Student: One lysine on a helix of this target, a bacterial antibiotic biosynthesis monooxygenase, is ringed by residues of our nanobody. Here are both chains.

Target: MKYGLQGSFIAVEGRGDKLASVLLEAAGLMQNAEGCLHYIVGQYEDDPDRIYIHEVWESKEHHDHSLNLEGVGELISMARPLIKDKPKSVSINILGGTGLD

Starting nanobody: QVQLQESGGGLVQPGGSLRLSCAASGSISRIALMGWYRQVPGKERELVATILRAGVTKFADSARGRFTISRGNAKNTVYLQMNNLKPEDTAVYYCWSESFTGVDDKTWGQGTQVTVSS

Predicted complex (target, then binder):
């Protein structure tokens, strides 16, 4: 069963675009991550300071290993001051869907 | 620090086109987003277009469909292609940027005049 992770971040007021830029750099790094199927960054239409993250991995272990990729620690450090409130995330059992094969 | 230099402004007839350029120098590896504002005398600056480092673009309603924004990351230059220009597009156009460092670290260029007149 594939591993899903969904989260949202509320940026410091007016900093949603900057937070999105940092997270899109992280998405770029995940192209090199073993077992990453999807790493999607979104921005809410009605609240540009609210940023959506959705990840799909072959396993939780693949996701956890990706945190050791070169550059990830630096991106986390850049993102942290841009985040207003504690991030909310949930783990999801991925049951299937189009585009997952 | 980042320094921004605009170019490409000028006088053009209605319906014409201009291409604005903004060259960034200095601490450019940390630029997170860039874009363009414009200002008509006596009014506040208004957003025209934004481009994120990853290439995602956004436009004000007044610009959508007529303007495009692009970035050459190797040169750290941002371009604003303005087509089908109208007299109401007459303004000083300012390049701006924000870096990844700090929460509030906007940098502005000096501005370039665009005049749309017959």
């Amino acid at each position: 069963m594939k591993y899903g992770l969904q989260g949202s971040f509320i940026a410091v007021e007016g900093r949603g675009d900057k937070l999105a830029s940092v997270l899109l750099e992280a998405a770029g790094l995940m192209q090199n991550a073993e077992g990453c199927l999807h790493y999607i960054v979104g921005q809410y239409e009605d609240d540009p300071d609210r940023i959506y993250i959705h990840e799909v991995w072959e396993s939780k272990e693949h996701h956890d290993h990706s945190l050791n990729l070169e550059g990830v620690g630096e991106l986390i450090s850049m993102a942290r001051p841009l985040i207003k409130d504690k991030p909310k995330s949930v783990s999801i059992n991925i049951l299937g869907g189009t585009g997952l094969d | 620090q980042v320094q921004l230099q605009e170019s490409g402004g000028g006088l053009v007839q209605p319906g014409g086109s201009l291409r604005l350029s903004c060259a960034a120098s200095g601490s450019i590896s940390r630029i997170a987003l860039m874009g363009w504002y414009r200002q008509v005398p006596g009014k506040e600056r208004e957003l025209v277009a934004t481009i994120l480092r990853a290439g995602v673009t956004k436009f004000a309603d007044s610009a959508r469909g007529r303007f495009t924004i692009s970035r050459g990351n190797a040169k750290n230059t941002v371009y604003l292609q303005m087509n089908n220009l109208k007299p109401e597009d007459t303004a000083v156009y300012y390049c701006w940027s924000e870096s990844f460092t700090g929460v509030d670290d906007k940098t502005w260029g000096q501005g370039t005049q665009v005049t749309v007149s017959s």

What holds that lysine?

Tutor: That is target K18, numbering each chain sequentially rather than by an antibody scheme. The binder's CDR3 loop gives it salt bridges from E98 and D105 and backbone hydrogen bonds from S99 and G102. Every structure and every change in binding here is predicted by a model, not measured.

Student: Round one is R30->Q in the binder's CDR1, where the arginine forms a salt bridge with target E74. What happens?

Tutor: Computed binding goes up, so Q30 joins the running best. The glutamine makes no lasting contact, but binder L33, L52 and V103 gain packing against target D17, S21 and L82, respectively. Perhaps releasing the salt bridge lets the loops settle more closely.

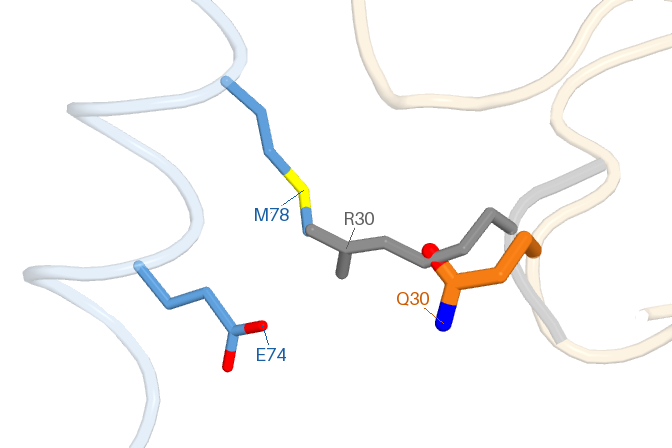
R30->Q near target E74 and M78, with the old side chain gray, the new one orange and target residues blue. Only one of the repeated predictions is pictured each time, with dashes for its possible hydrogen bonds; the text follows the consensus of the predictions, so the two can differ.

Student: Also in CDR1, L33 rests against target D17 and K18. How does L33->W fare?

Tutor: It underperforms badly in silico, and the model cannot place the binder with confidence. Tryptophan's double ring is probably too bulky for the space leucine fills.

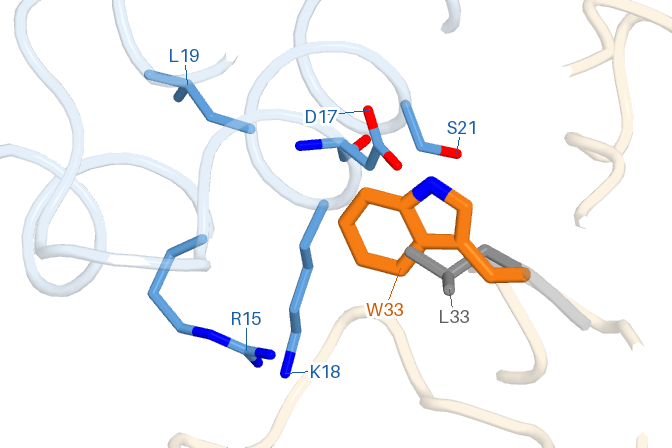
L33->W laid onto the earlier design's pose, near target D17, K18 and S21.

Student: In CDR2, K58 packs against target D17, forms a salt bridge with it and hydrogen-bonds to target Q43. What about K58->T?

Tutor: Computed binding goes down sharply. Threonine only grazes D17. Short and uncharged, it apparently cannot replace a long side chain whose positive tip serves both partners.

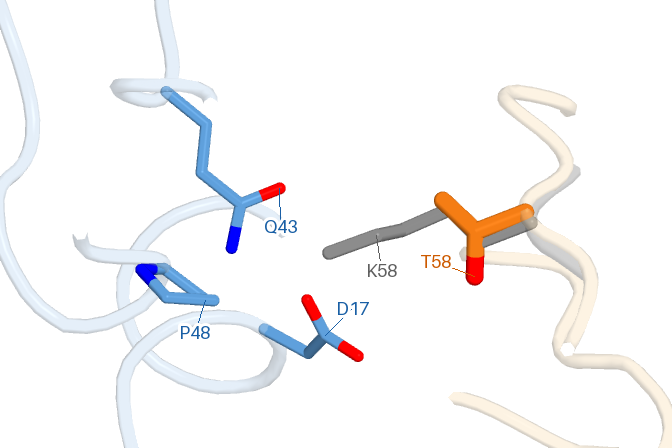
K58->T with target D17, Q43 and P48.

Student: Next is G102->Y in CDR3. The glycine's backbone hydrogen-bonds to target K18.

Tutor: That underperforms the running best in silico. The bond survives, and binder V103 even adds its own backbone bond to K18, so the contacts don't explain the decline.

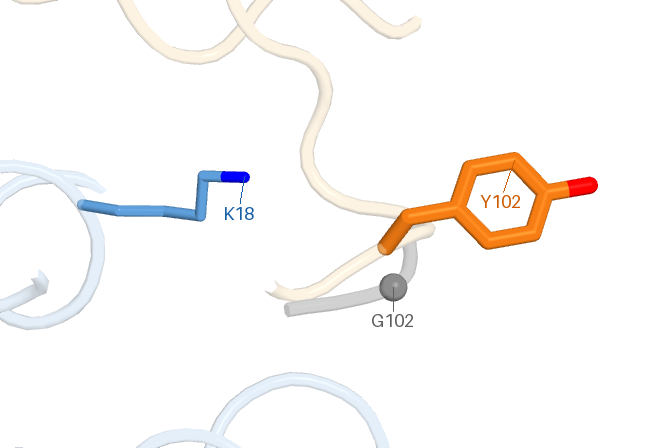
G102->Y beside target K18.

Student: S99 in that loop also bonds to target K18 through its backbone. What does S99->T do?

Tutor: Computed binding goes up, and T99 is carried forward alongside Q30. The contact is unchanged. Threonine branches close to the backbone and may steady the loop, though that is only an inference.

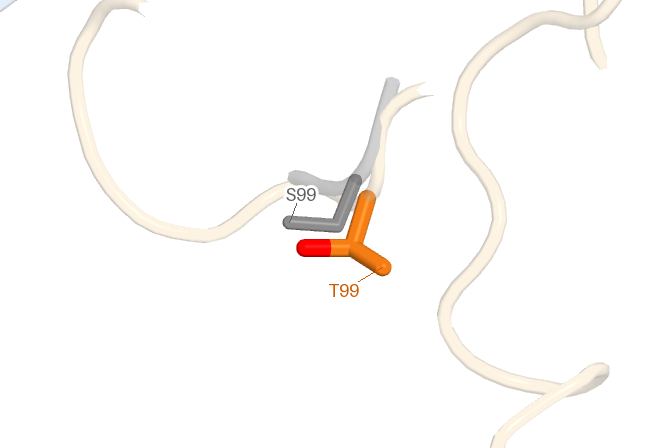
S99->T, with no target residue close enough to be drawn.

Student: Back in CDR2, L52 lies against target A20 and S21. And L52->G?

Tutor: The variant underperforms by a wide margin in silico, with no reliable pose. Removing the side chain likely leaves a hollow against the helix and loosens the loop.

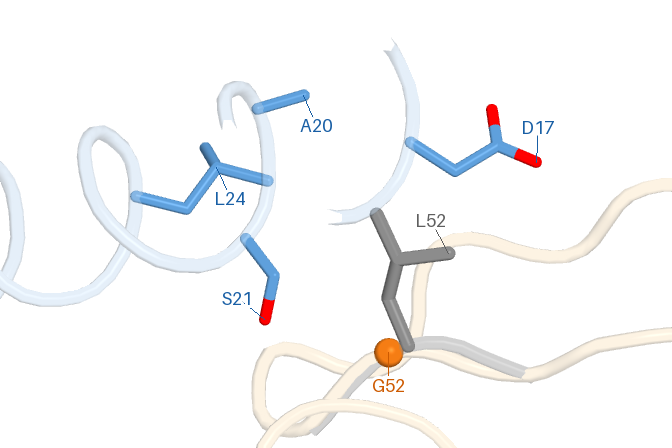
L52->G facing target D17, A20, S21 and L24.

Student: Now a pair, R53->K/F100->N. R53 in CDR2 packs against target E25 and makes a salt bridge with it, while F100 in CDR3 covers target S21, V22, E25 and M78.

Tutor: Together they send computed binding far down. K53 keeps both E25 interactions and adds a backbone bond to S21. N100 hydrogen-bonds to E25 and touches M78 but no longer packs against S21, V22 or E25, and binder T101 loses a backbone bond to target K18. I suspect the missing aromatic ring, but this round cannot separate the two mutations.

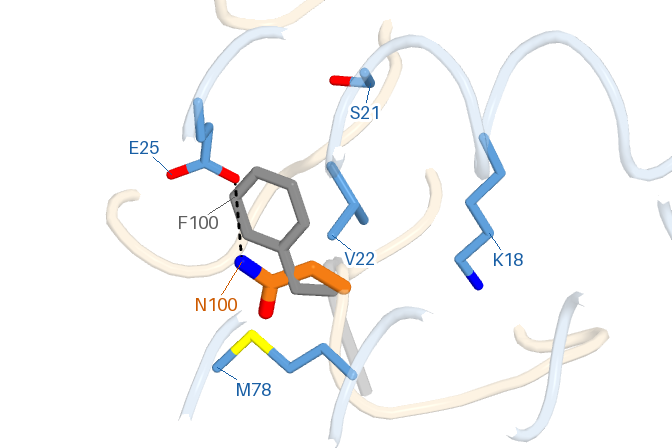
F100->N with target S21, V22, E25 and M78.

Student: What about L52->H/K58->L? Those are the CDR2 leucine against target A20 and S21, and the lysine that reaches target D17 and Q43.

Tutor: The pair underperforms heavily in silico, and its placement is uncertain. Histidine puts a polar ring where leucine packed, and leucine at 58 can form no salt bridge. Either change, or both, could be responsible.

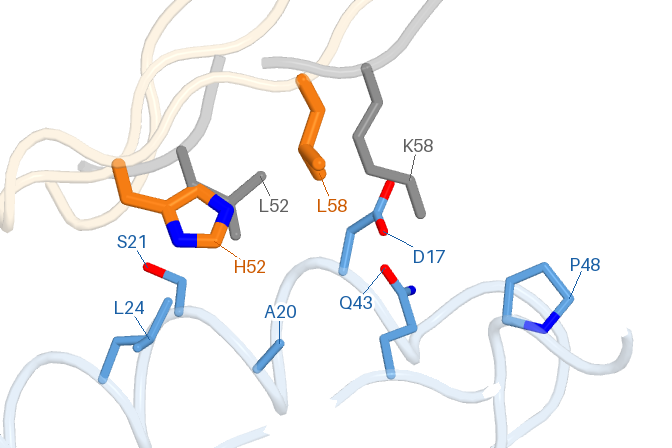
L52->H/K58->L near target D17, A20, S21 and Q43.

Student: In the running best, binder E98 forms salt bridges with both target R15 and K18. How does E98->N compare?

Tutor: Computed binding goes down steeply, and no trustworthy pose emerges. Asparagine is shorter and neutral, so it presumably cannot hold those two positive side chains.

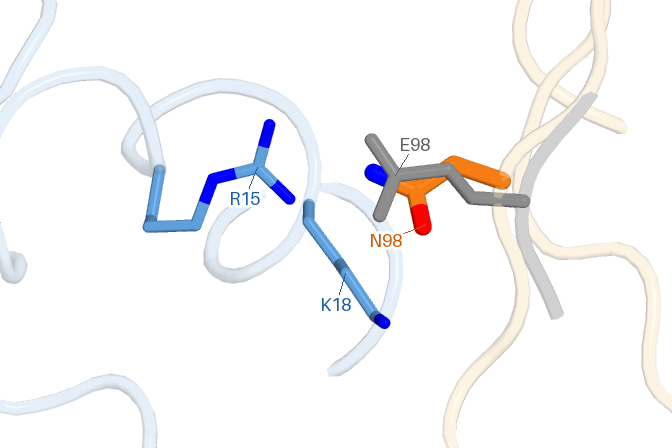
E98->N laid onto the earlier design's pose, with target R15 and K18.

Student: Then F100->W, at the CDR3 ring that covers target S21, V22, E25 and M78?

Tutor: In silico, it underperforms substantially. Tryptophan touches the same residues, and binder D104 gains a salt bridge with target R15, so the contacts offer no explanation. The larger ring may simply fit less well.

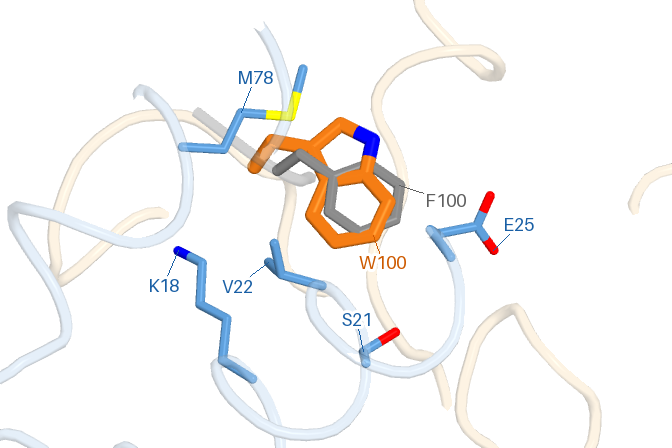
F100->W among target S21, V22, E25 and M78.

Student: V103 in CDR3 packs against target R15, P81 and L82, and its backbone bonds to R15. What follows from V103->F?

Tutor: Computed binding goes down. Phenylalanine keeps the R15 contacts but trades P81 and L82 for target V12. Binder E98 gains packing on target K18, while L52 loses target A20 and T101 loses its K18 bond. The ring seems to outgrow valine's niche and shift the binder.

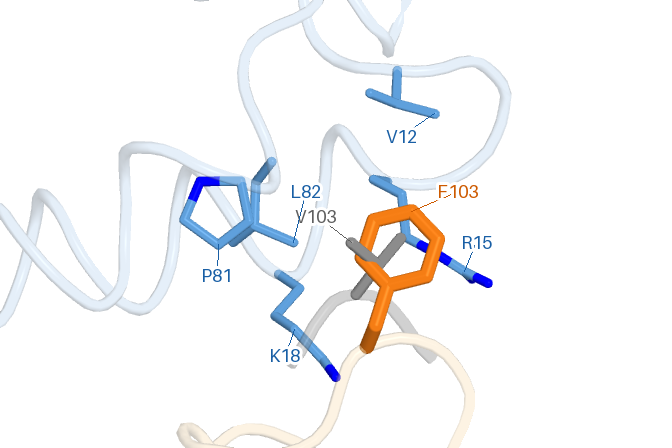
F103, from V103->F, with target V12, R15, P81 and L82.

Student: Its neighbor D104 only brushes target R15 and K18. Does D104->T matter?

Tutor: It does, underperforming in silico. Threonine is just as loosely in touch with both. Losing a negative charge near two positive residues could weaken attraction even without close contact.

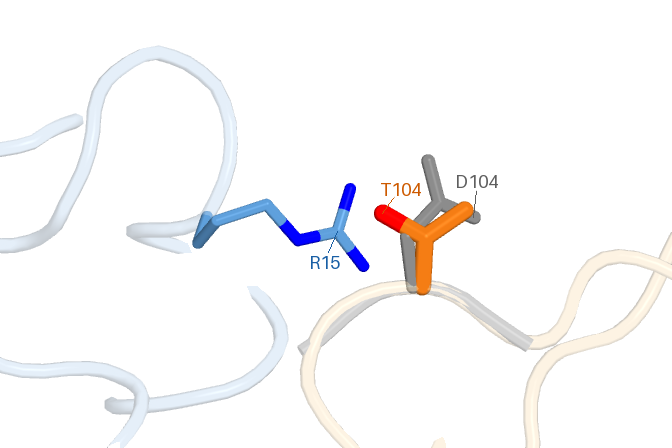
D104->T near target R15.

Student: K106 in CDR3 sits close to target R15, positive beside positive. What does K106->E give?

Tutor: A large drop in computed binding, with no dependable pose. Charge pairing alone would suggest a gain, so the contacts don't account for this. Possibly the lysine helps shape a loop already rich in acidic residues.

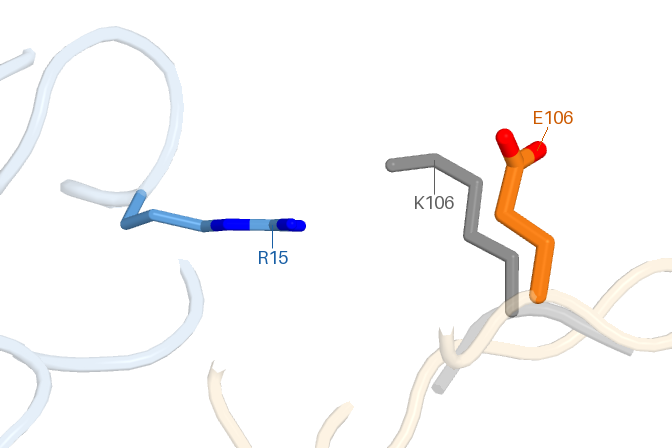
K106->E near target R15.

Student: And E98->W, replacing the binder glutamate that bridges to target R15 and K18?

Tutor: It underperforms severely in silico, leaving the binder's position unresolved. Asparagine and tryptophan differ greatly in size but both lack the negative charge, which points to charge as what this position needs.

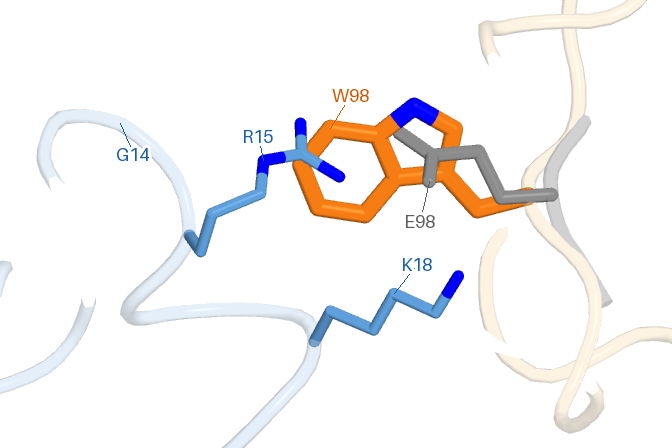
E98->W laid onto the earlier design's pose, near target G14, R15 and K18.

Student: How about G102->L, at the glycine whose backbone bonds to target K18?

Tutor: Computed binding goes down much further than with tyrosine, and the model finds no convincing pose. Since tyrosine is larger, size alone cannot be the reason. This spot may suit a purely hydrophobic side chain poorly.

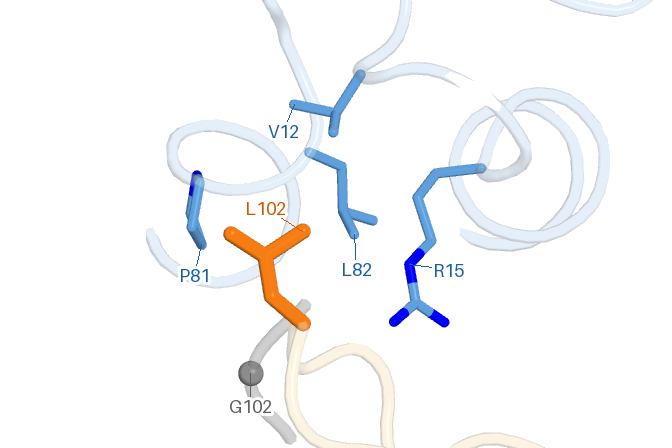
G102->L near target V12, R15, P81 and L82.

Student: A54 in CDR2 rests its methyl group on target L24. What happens with A54->G?

Tutor: The mutation underperforms greatly in silico. Glycine hardly reaches L24, and binder L52 loses its packing against target A20 and S21, although R53 gains a backbone bond to S21. That small methyl probably helps seat the whole loop.

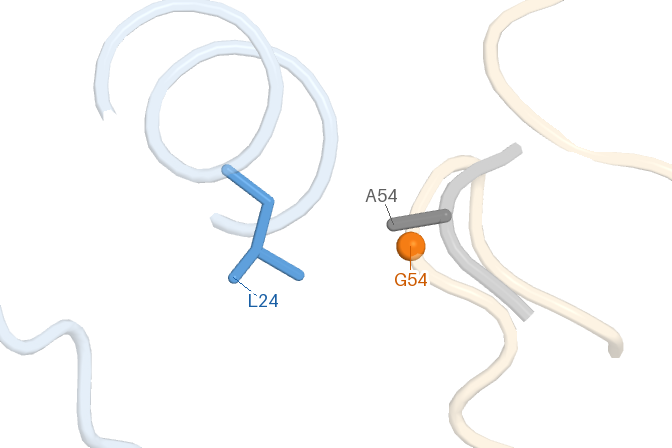
A54->G beside target L24.

Student: Next comes L52->M/G102->K, changing the CDR2 leucine against target A20 and S21 and the CDR3 glycine bonded to target K18.

Tutor: This outperforms the running best in silico, and both mutations are kept. M52 retains A20 and S21 and also reaches target D17, while K102 preserves the backbone bond. Binder V56 now packs against target L24, E98 packs against K18, and V103 gains a backbone bond to K18 as T101 loses one. Flexible methionine may follow the helix more closely, and lysine can turn its charged tip toward water, but neither mutation appears alone, so neither can take the credit.

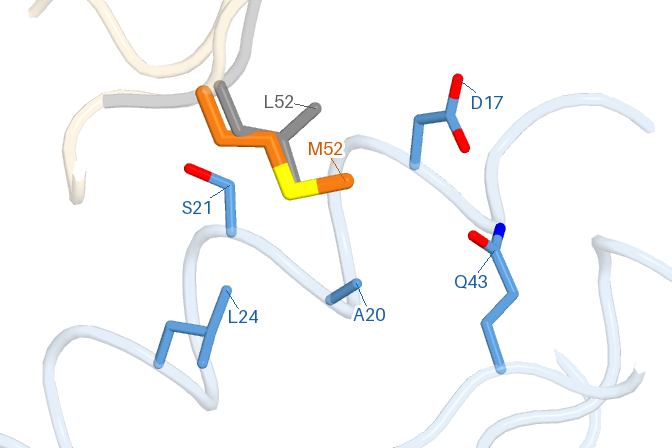
L52->M with target D17, A20, S21 and L24.

Student: So which design is best overall?

Tutor: The one carrying R30->Q/L52->M/S99->T/G102->K. Its computed binding is far above the starting nanobody's, and its interface is predicted with confidence.

Final nanobody: QVQLQESGGGLVQPGGSLRLSCAASGSISQIALMGWYRQVPGKERELVATIMRAGVTKFADSARGRFTISRGNAKNTVYLQMNNLKPEDTAVYYCWSETFTKVDDKTWGQGTQVTVSS

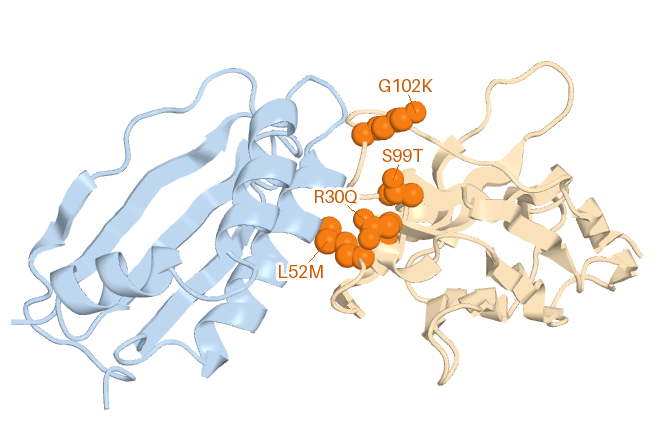
The final complex, with the target pale blue, the binder pale orange and side chains that differ from the start as orange spheres.

Student: What does this target want from a binder?

Tutor: The predictions favor matching its charges. Target R15 and K18 are met by glutamate at binder 98, supported by D105 and by backbone bonds from 99, 102 and 103, and aspartate is preferred to threonine at 104. Target D17 and Q43 favor a long, positive side chain at binder 58, and target E25 pairs with binder R53.

Around those charges, the predictions favor closely sized hydrophobic side chains on the binder: leucine at 33, leucine or methionine at 52, alanine at 54, phenylalanine at 100 and valine at 103. Threonine is favored at 99, and the salt bridge from 30 is dispensable.

They argue against larger rings at 33, 100 and 103, glycine at 52 or 54, and removing the charge at 58 or 98. Tyrosine and leucine are disfavored at 102, where lysine has support only alongside M52. Reversing the charge at 106 is also predicted to cost binding, however sensible it looks beside target R15.